Substitutions in a nanobody designed against a DUF2203 family protein

Target, a DUF2203 family protein from Actinomycetota: MSEEHAFTVEEANGLIPELSRALVAIRDAHREILAGAQPFRRRAPTDGGGRQPDGYWEAMATLRRELEGLIGKGIVLRDAETGLIDFPSRRDDREVFLCWRLGEKQVGYWHGPESGFAGRRPL

Starting nanobody: QVQLVESGGGLVQAGGSLRLSCAASGLTEFVLYIGWFRQAPGKEREFVAAISYDGKTIYADSVKGRFTISRDNSKNTQYLQMNSLKPEDTAVYYCAAIFSRRPRSASYYAYWGQGTQVTVSS

Structure prediction before any mutation:
């Protein structure tokens, strides 16, 4: 799928069940990676001499796989913690983004290339 | 999340050189490009250069041949060497990180630094 693909609202909505699962996985993996990297944990005695927890490497693999999936579809991740994404789209022959956040039932907003979530407008 | 901190800006005479640094931290292993943009007062933010994690470089025509972007993966730091500076290069320079294959488009960048001022006097 090319970076130049323009999504319709229907196409984006059809992906929401898959993307909801992917974004939960990304968020959970991101949280796990950050927890494993905290400085005070590196100073504490460990069973394995300072090695990362086993879940850290599985979280890295999950994040890589899910991000590669988004990139391959041409979807732009904006915020891993909140699950905010943009779908490149077109409106009146201009490039725009369809804006969706994890937990929203469907794509209901768009914004221009110079604005973001705070400036999004209803479809 | 990715955090980016620029440094190395300053005042320099026309014809001079500066090297900007962009130190990246956080979830940097999945960033496709680090890019540099600049913004002069009253103007839109403009693409300058970008480098991919495997070393591919892209330049705006206005800086090609004068600016060189490079990367030190061991320090998770990117550099913009700016030579033959002109008063027209005066701007706030921002580094940014992108997770898509559109490195020239500012609207696709997810994380931005706070910027470093470059002033080129005649």
């Amino acid at each position: 799928m090319s970076e130049e693909h323009a999504f319709t609202v229907e196409e984006a909505n059809g992906l929401i069940p898959e993307l909801s699962r992917a974004l939960v996985a990304i968020r959970d993996a991101h949280r796990e990676i950050l927890a494993g990297a905290q400085p005070f944990r590196r100073r504490a005695p460990t069973d394995g001499g300072g090695r990362q927890p086993d879940g850290y490497w599985e979280a890295m693999a999950t994040l890589r796989r899910e991000l590669e999936g988004l990139i391959g579809k041409g979807i732009v991740l904006r915020d891993a913690e909140t699950g905010l994404i943009d779908f490149p789209s077109r409106r009146d022959d201009r490039e725009v983004f369809l804006c969706w956040r994890l937990g929203e039932k469907q794509v209901g907003y768009w914004h221009g290339p110079e604005s973001g979530f705070a400036g999004r407008r209803p479809l | 999340q990715v955090q980016l901190v620029e440094s190395g800006g300053g005042l320099v005479q026309a014809g001079g050189s500066l090297r900007l640094s962009c130190a990246a931290s956080g979830l940097t292993e999945f960033v496709l490009y680090i890019g540099w943009f600049r913004q002069a007062p009253g103007k839109e933010r403009e693409f300058v250069a970008a480098i991919s994690y495997d070393g591919k470089t892209i330049y705006a025509d206005s800086v090609k041949g004068r600016f060189t972007i490079s990367r030190d993966n061991s320090k998770n730091t990117q550099y913009l060497q700016m030579n033959s500076l002109k008063p027209e290069d005066t701007a706030v320079y921002y580094c940014a990180a992108i997770f898509s294959r559109r490195p020239r488009s500012a609207s696709y960048y997810a994380y931005w630094g706070q910027g470093t001022q470059v002033t080129v006097s005649s």

The site spanned helices and strands of the target. CDR1 of the nanobody lay against a largely nonpolar helical patch that included target I33, M60, L63, L67 and I71. CDR3 covered strand residues V76, R78 and F97 and reached E3 near the target's N terminus. Numbering is sequential along each chain, not by an antibody scheme.

Every structure here was modeled, and every binding outcome is a prediction from those models, not a measurement. Each mutant was compared with the baseline, the best design up to that point, which carried forward unchanged unless stated otherwise.

1. The first mutant changed Y to R at position 53 and I to V at position 58, in CDR2. Neither original residue made lasting contact with the target. The calculation had no real preference between mutant and baseline. The new side chains also stayed clear, suggesting that both positions lay outside the interface.

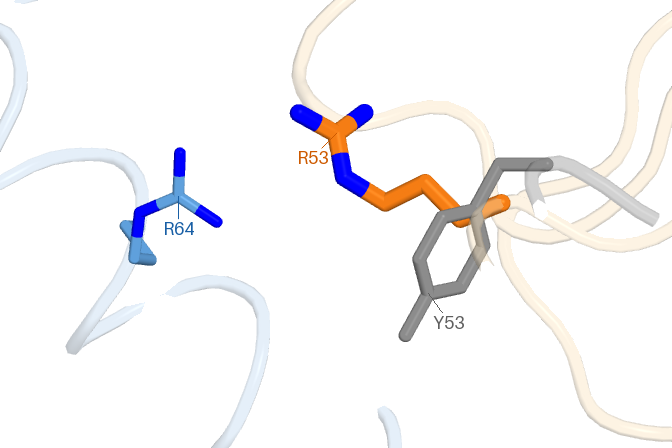
Y to R at position 53 with target R64, showing the old side chain in gray, the new one in orange and the target in blue. In every panel, a dashed line is a polar contact in that particular model; only those that persist from model to model count as bonds in the text.

2. In CDR3, R went to L at position 102 and Y to F at position 108. R102 had rested against target E3, and Y108 against target V76, P88 and F97. The calculation strongly disfavored the pair. No reliable binding pose emerged. Losing a positive charge beside a glutamate, losing the tyrosine hydroxyl, or both could have been responsible.

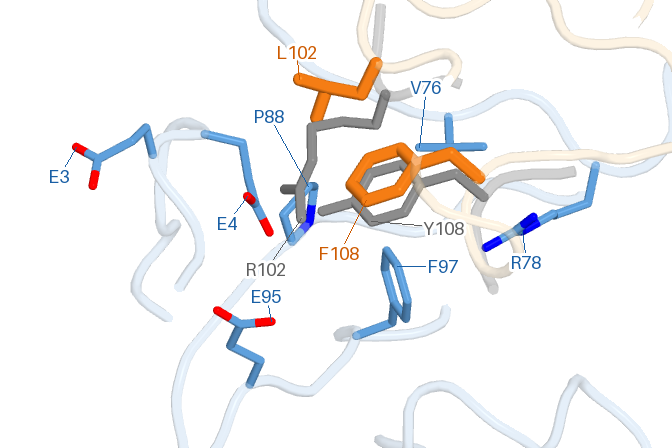
R to L at position 102 and Y to F at position 108, with target E3, V76, P88 and F97.

3. Adjacent arginines were replaced, R to L at position 101 and R to E at position 102. Both had touched target E3, with R101 adding a backbone hydrogen bond to it and contacting target I71. This mutant was heavily disfavored and could not be placed with confidence. Exchanging two positive charges for a negative one plausibly made the loop repel the target's acidic N terminus.

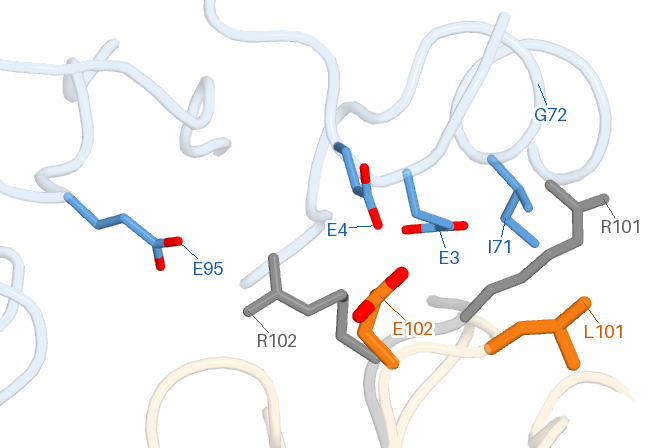
R to L at position 101 and R to E at position 102, overlaid on the baseline pose with target E3, E4 and I71.

4. A single substitution took S to R at position 100, where the serine had only grazed target E3. The calculation came out strongly against it, and the modeled pose became uncertain. Although arginine complements glutamate in charge, it may have been too bulky for this point in CDR3.

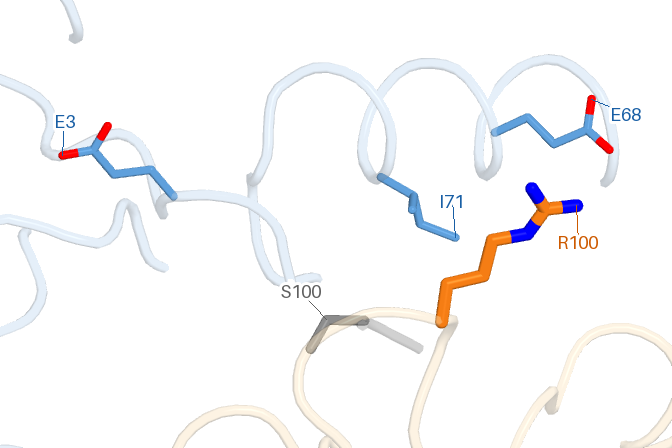
S to R at position 100, with target E3, E68 and I71.

5. S to A at position 100 was combined with R to Y at position 101. The serine had brushed target E3, while the arginine had engaged target E3 and I71. The result was about even with the baseline. Neither new residue held on to E3, but Y101 still lay against I71. Apparently a small residue sufficed at 100, and a ring could supply the nonpolar contact at 101.

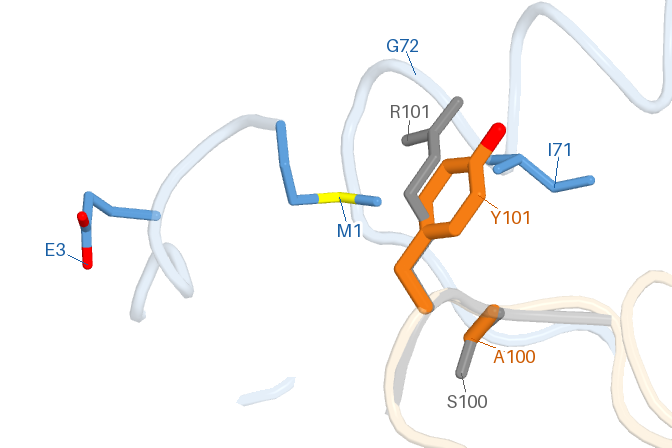
S to A at position 100 and R to Y at position 101, with target E3 and I71.

6. This mutant paired F to E at position 30 with S to R at position 100. F30, in CDR1, had nestled among target M60, L63, R64 and L67, and S100 had skimmed target E3. The combination was sharply disfavored, with no dependable pose. A carboxylate is a poor match for a mostly oily patch, but R100 alone had done similar damage, leaving the cost of E30 unknown.

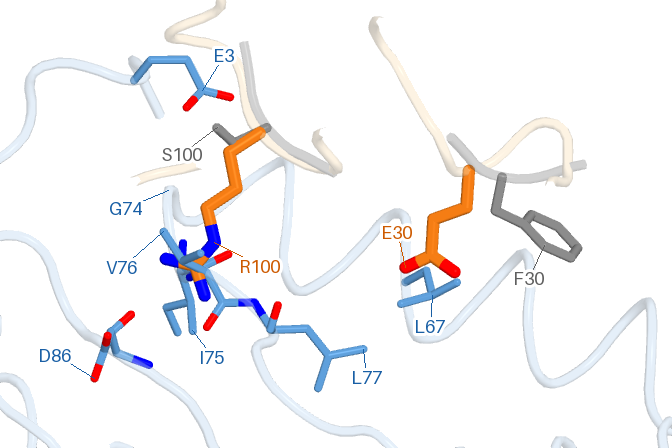
F to E at position 30 and S to R at position 100, overlaid on the baseline pose with target E3, L67 and V76.

7. Y to F at position 109 removed the hydroxyl from a CDR3 residue that made a backbone hydrogen bond to target R78. The calculation disfavored it. F109 kept that bond, so the contacts did not explain the loss.

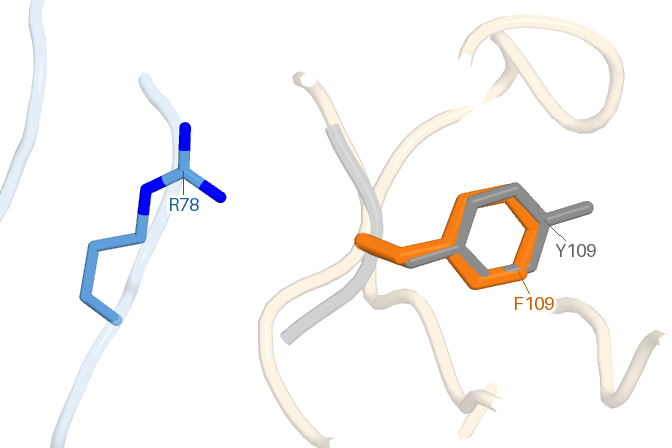
Y to F at position 109, with target R78.

8. R to L at position 102 was tried with Y to H at position 109. The original residues had contacted target E3 and R78, respectively. The mutant was strongly disfavored and had no trustworthy pose. Every mutant lacking R102 had now behaved this way, hinting that its charge mattered, although each carried a second substitution.

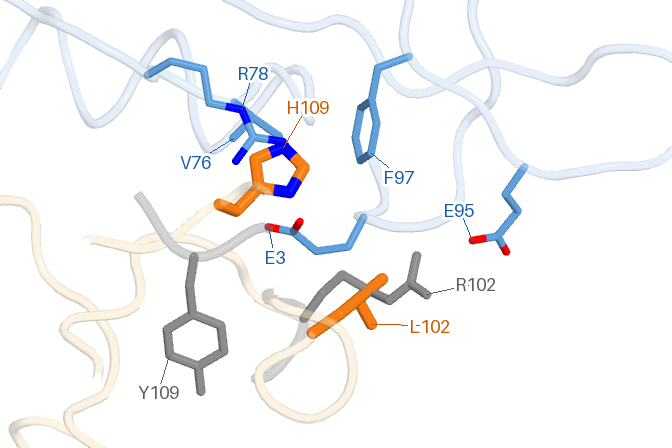
R to L at position 102 and Y to H at position 109, overlaid on the baseline pose with target E3 and R78.

9. Y to P at position 108 replaced the ring that lay across target V76, P88 and F97. The calculation disfavored this by a wide margin and gave no convincing pose. Proline probably covered too little of that nonpolar surface, and its rigid backbone may have distorted a stretch where nanobody S107 and Y109 both hydrogen-bonded to target R78.

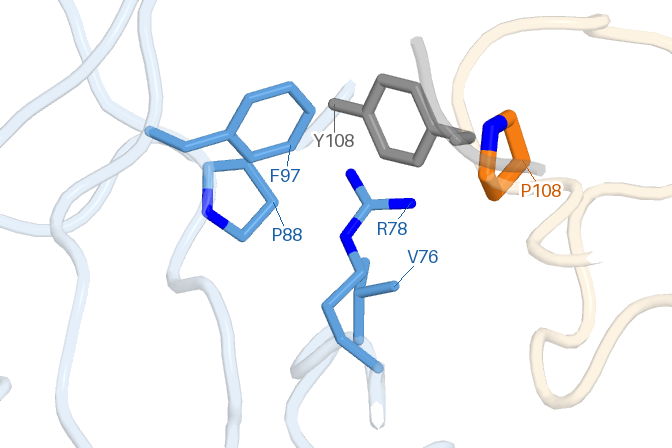
Y to P at position 108, with target V76, R78, P88 and F97.

10. V to A at position 31, in CDR1, came with S to R at position 105, in CDR3. Neither original residue had consistently touched the target. The mutant was strongly favored by the calculation and became the baseline. R105 formed a salt bridge with target E95. A31 made no steady contact, but its neighbors gained some: L27 made a backbone hydrogen bond to target H30 and reached target A80, while F30 reached target I33. Nanobody Q1 lost its backbone bond to H30, and E29 left target M60. Either the new charge pair or the adjusted CDR1 could have explained the gain.

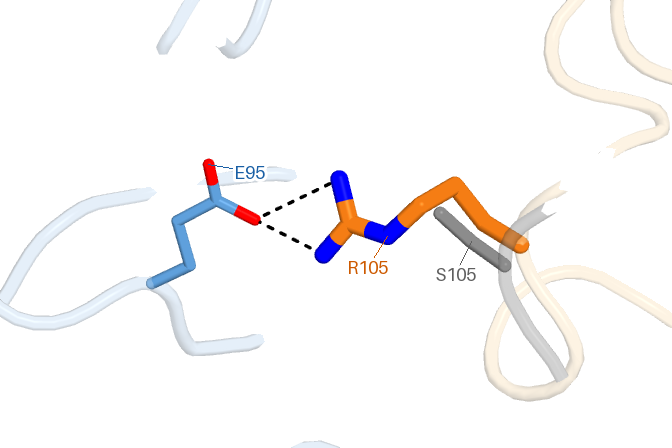
S to R at position 105, with target E95.

11. Y to D at position 108 put an acid in place of the ring covering target V76, P88 and F97. It was heavily disfavored. D108 only skimmed target V76, R78 and F97, and nanobody S107 also lost F97. New contacts from nanobody L27 to target L67 and from R102 to target E95 did not compensate. A short, charged side chain likely suited this nonpolar surface poorly.

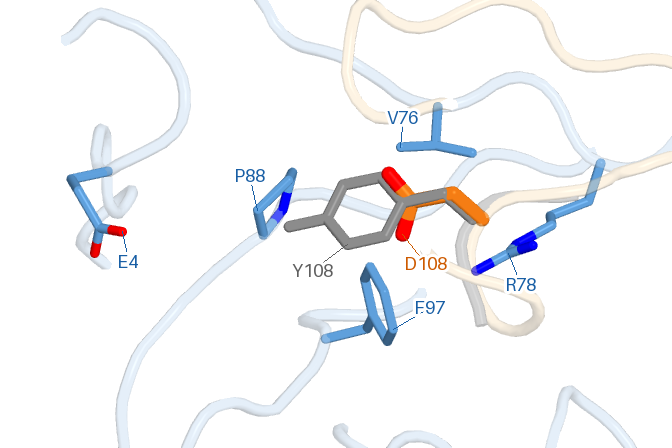
Y to D at position 108, with target V76, R78, P88 and F97.

12. R to S at position 105 restored the starting residue in place of the arginine paired with target E95. The calculation was essentially indifferent, and the baseline kept R105. S105 made no lasting contact, so the salt bridge appeared dispensable. Because this mutant differed from the start only by A31, that substitution probably supplied most of the earlier gain, perhaps by letting CDR1 settle better against the helices.

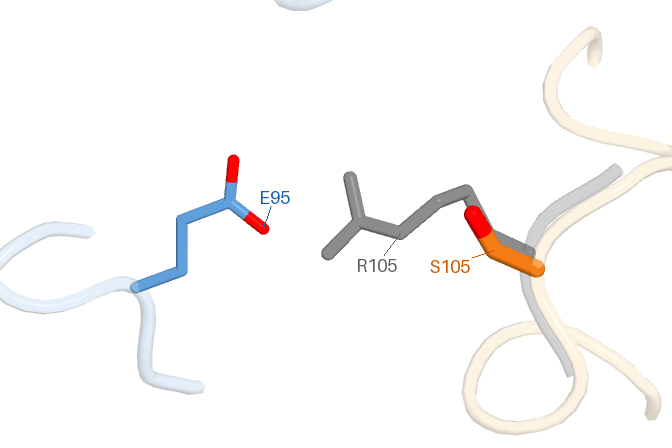
R to S at position 105, with target E95.

13. G to D at position 26 accompanied Y to F at position 108. The glycine had lightly touched target H30 and L34, and the tyrosine had covered target V76, P88 and F97. The calculation disfavored the mutant. F108 kept those partners, and D26 contacted both H30 and L34, hydrogen-bonding to H30. However, nanobody L27 lost its backbone bond to H30 and its contact with target A80, and F30 lost target I33. Replacing the flexible glycine may have unsettled CDR1, though the missing hydroxyl at 108 could also have contributed.

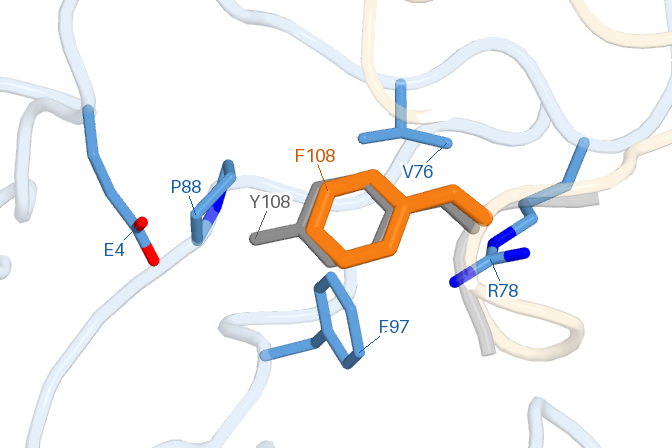
Y to F at position 108, with target V76, P88 and F97.

14. In CDR3, F was changed to T at position 99, where the ring had rested on target L67, I71 and L77. This was disfavored by a large margin. T99 reached only I71, and both nanobody L27 and Y111 lost their contacts with target A80. Threonine was probably too small and polar to fill the space between these aliphatic side chains.

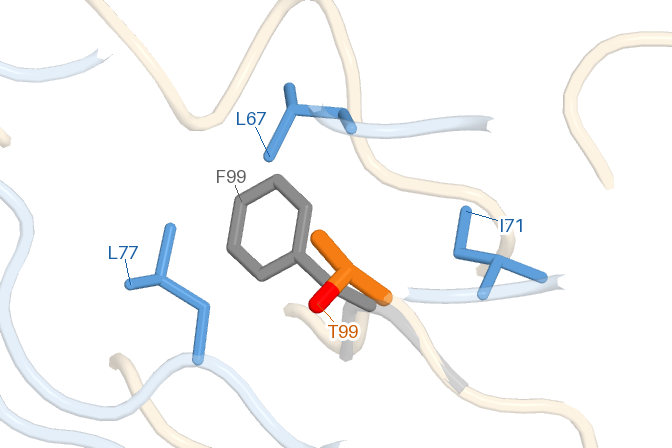
F to T at position 99, with target L67, I71 and L77.

15. Y to G at position 108 removed the side chain that spanned target V76, P88 and F97. The calculation disfavored it, though less severely than proline or aspartate. G108 just brushed target R78, and the nanobody shifted. It gained contacts with target V76, E95 and P113 through S100, R102 and S107, while its hold on target H30, I33 and I71 loosened. Glycine may have allowed a partial rearrangement without adding a charge or a rigid kink.

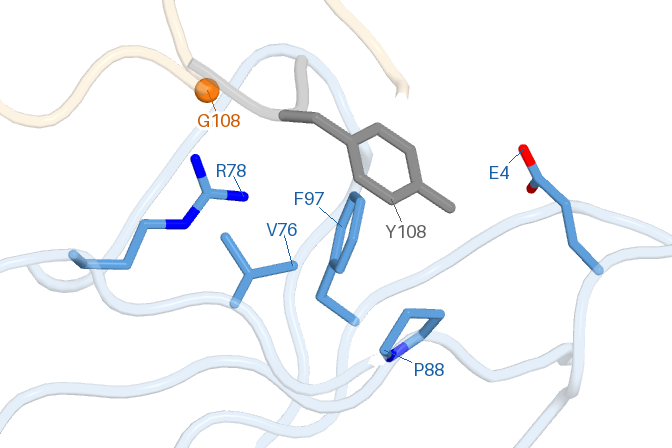
Y to G at position 108, with target V76, R78, P88 and F97.

16. A to S at position 110 added a hydroxyl to a CDR3 residue lying against target R78. The calculation favored this mutant, which became the baseline. S110 kept the R78 contact and hydrogen-bonded to the backbone of target L77, while nanobody Y111 also came to rest on R78. Serine seemed small enough to fit while satisfying a polar group on the target strand.

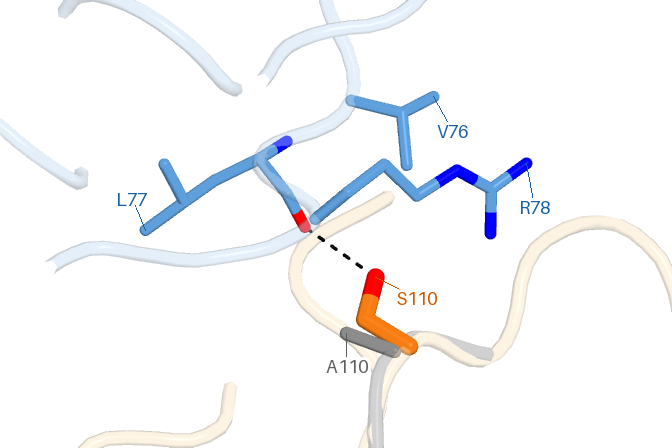
A to S at position 110, with target L77 and R78.

17. F to D at position 99 replaced a ring that now touched target L67 and I71. The substitution was strongly disfavored. D99 retained only I71, nanobody F30 lost target L63 and R64, and L27 lost target A80, although S110 gained a hydrogen bond to target R78. As with threonine, a small polar residue seemed unable to fill this hydrophobic spot or support the neighboring CDR1.

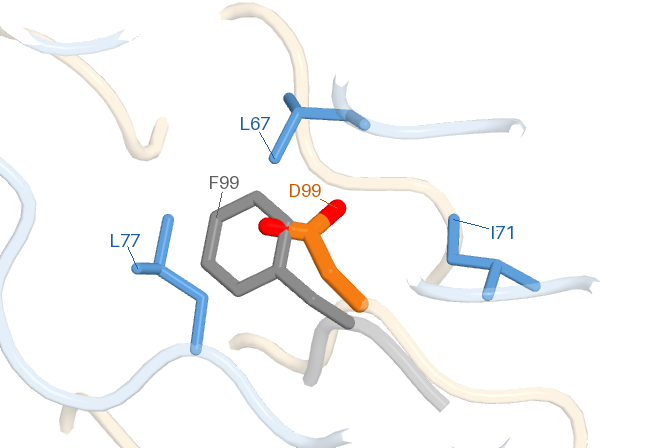
F to D at position 99, with target L67, I71 and L77.

The best design was mutant 16, carrying V to A at position 31, S to R at position 105 and A to S at position 110. It was strongly favored over the start, and its interface was modeled with confidence.

Final nanobody: QVQLVESGGGLVQAGGSLRLSCAASGLTEFALYIGWFRQAPGKEREFVAAISYDGKTIYADSVKGRFTISRDNSKNTQYLQMNSLKPEDTAVYYCAAIFSRRPRRASYYSYWGQGTQVTVSS

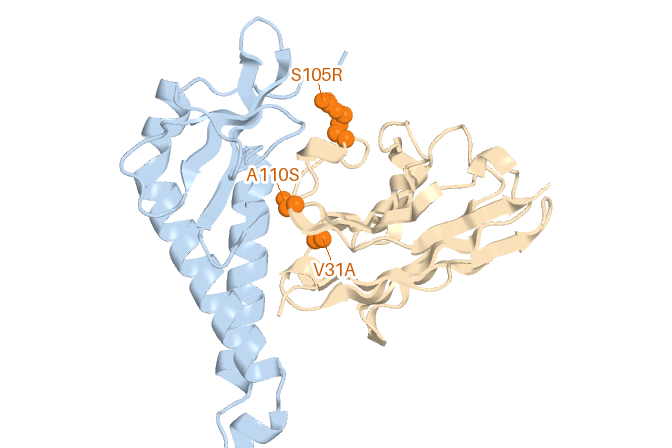
The final complex, with the target in pale blue, the nanobody in pale orange and side chains that differ from the start as orange spheres.

Against this target, the predictions favored aromatic side chains on two nonpolar surfaces: nanobody F99 on helical L67 and I71, and Y108 on V76, P88 and F97. Nanobody L27, F30 and L32 covered more of the helices, although none was tested alone. Alanine appeared preferable to valine at position 31, probably through an indirect effect on CDR1.

Along the target strand, nanobody S107 and Y109 made backbone hydrogen bonds to R78. The predictions preferred tyrosine to phenylalanine at 109, and serine, which bonded to the backbone of target L77, to alanine at 110. They also tentatively supported keeping nanobody R102, finally paired with target E4, whereas the salt bridge from R105 to target E95 was optional. The clearest things to avoid, by these calculations, were small polar residues at 99, arginine at 100, and proline, aspartate or glycine at 108.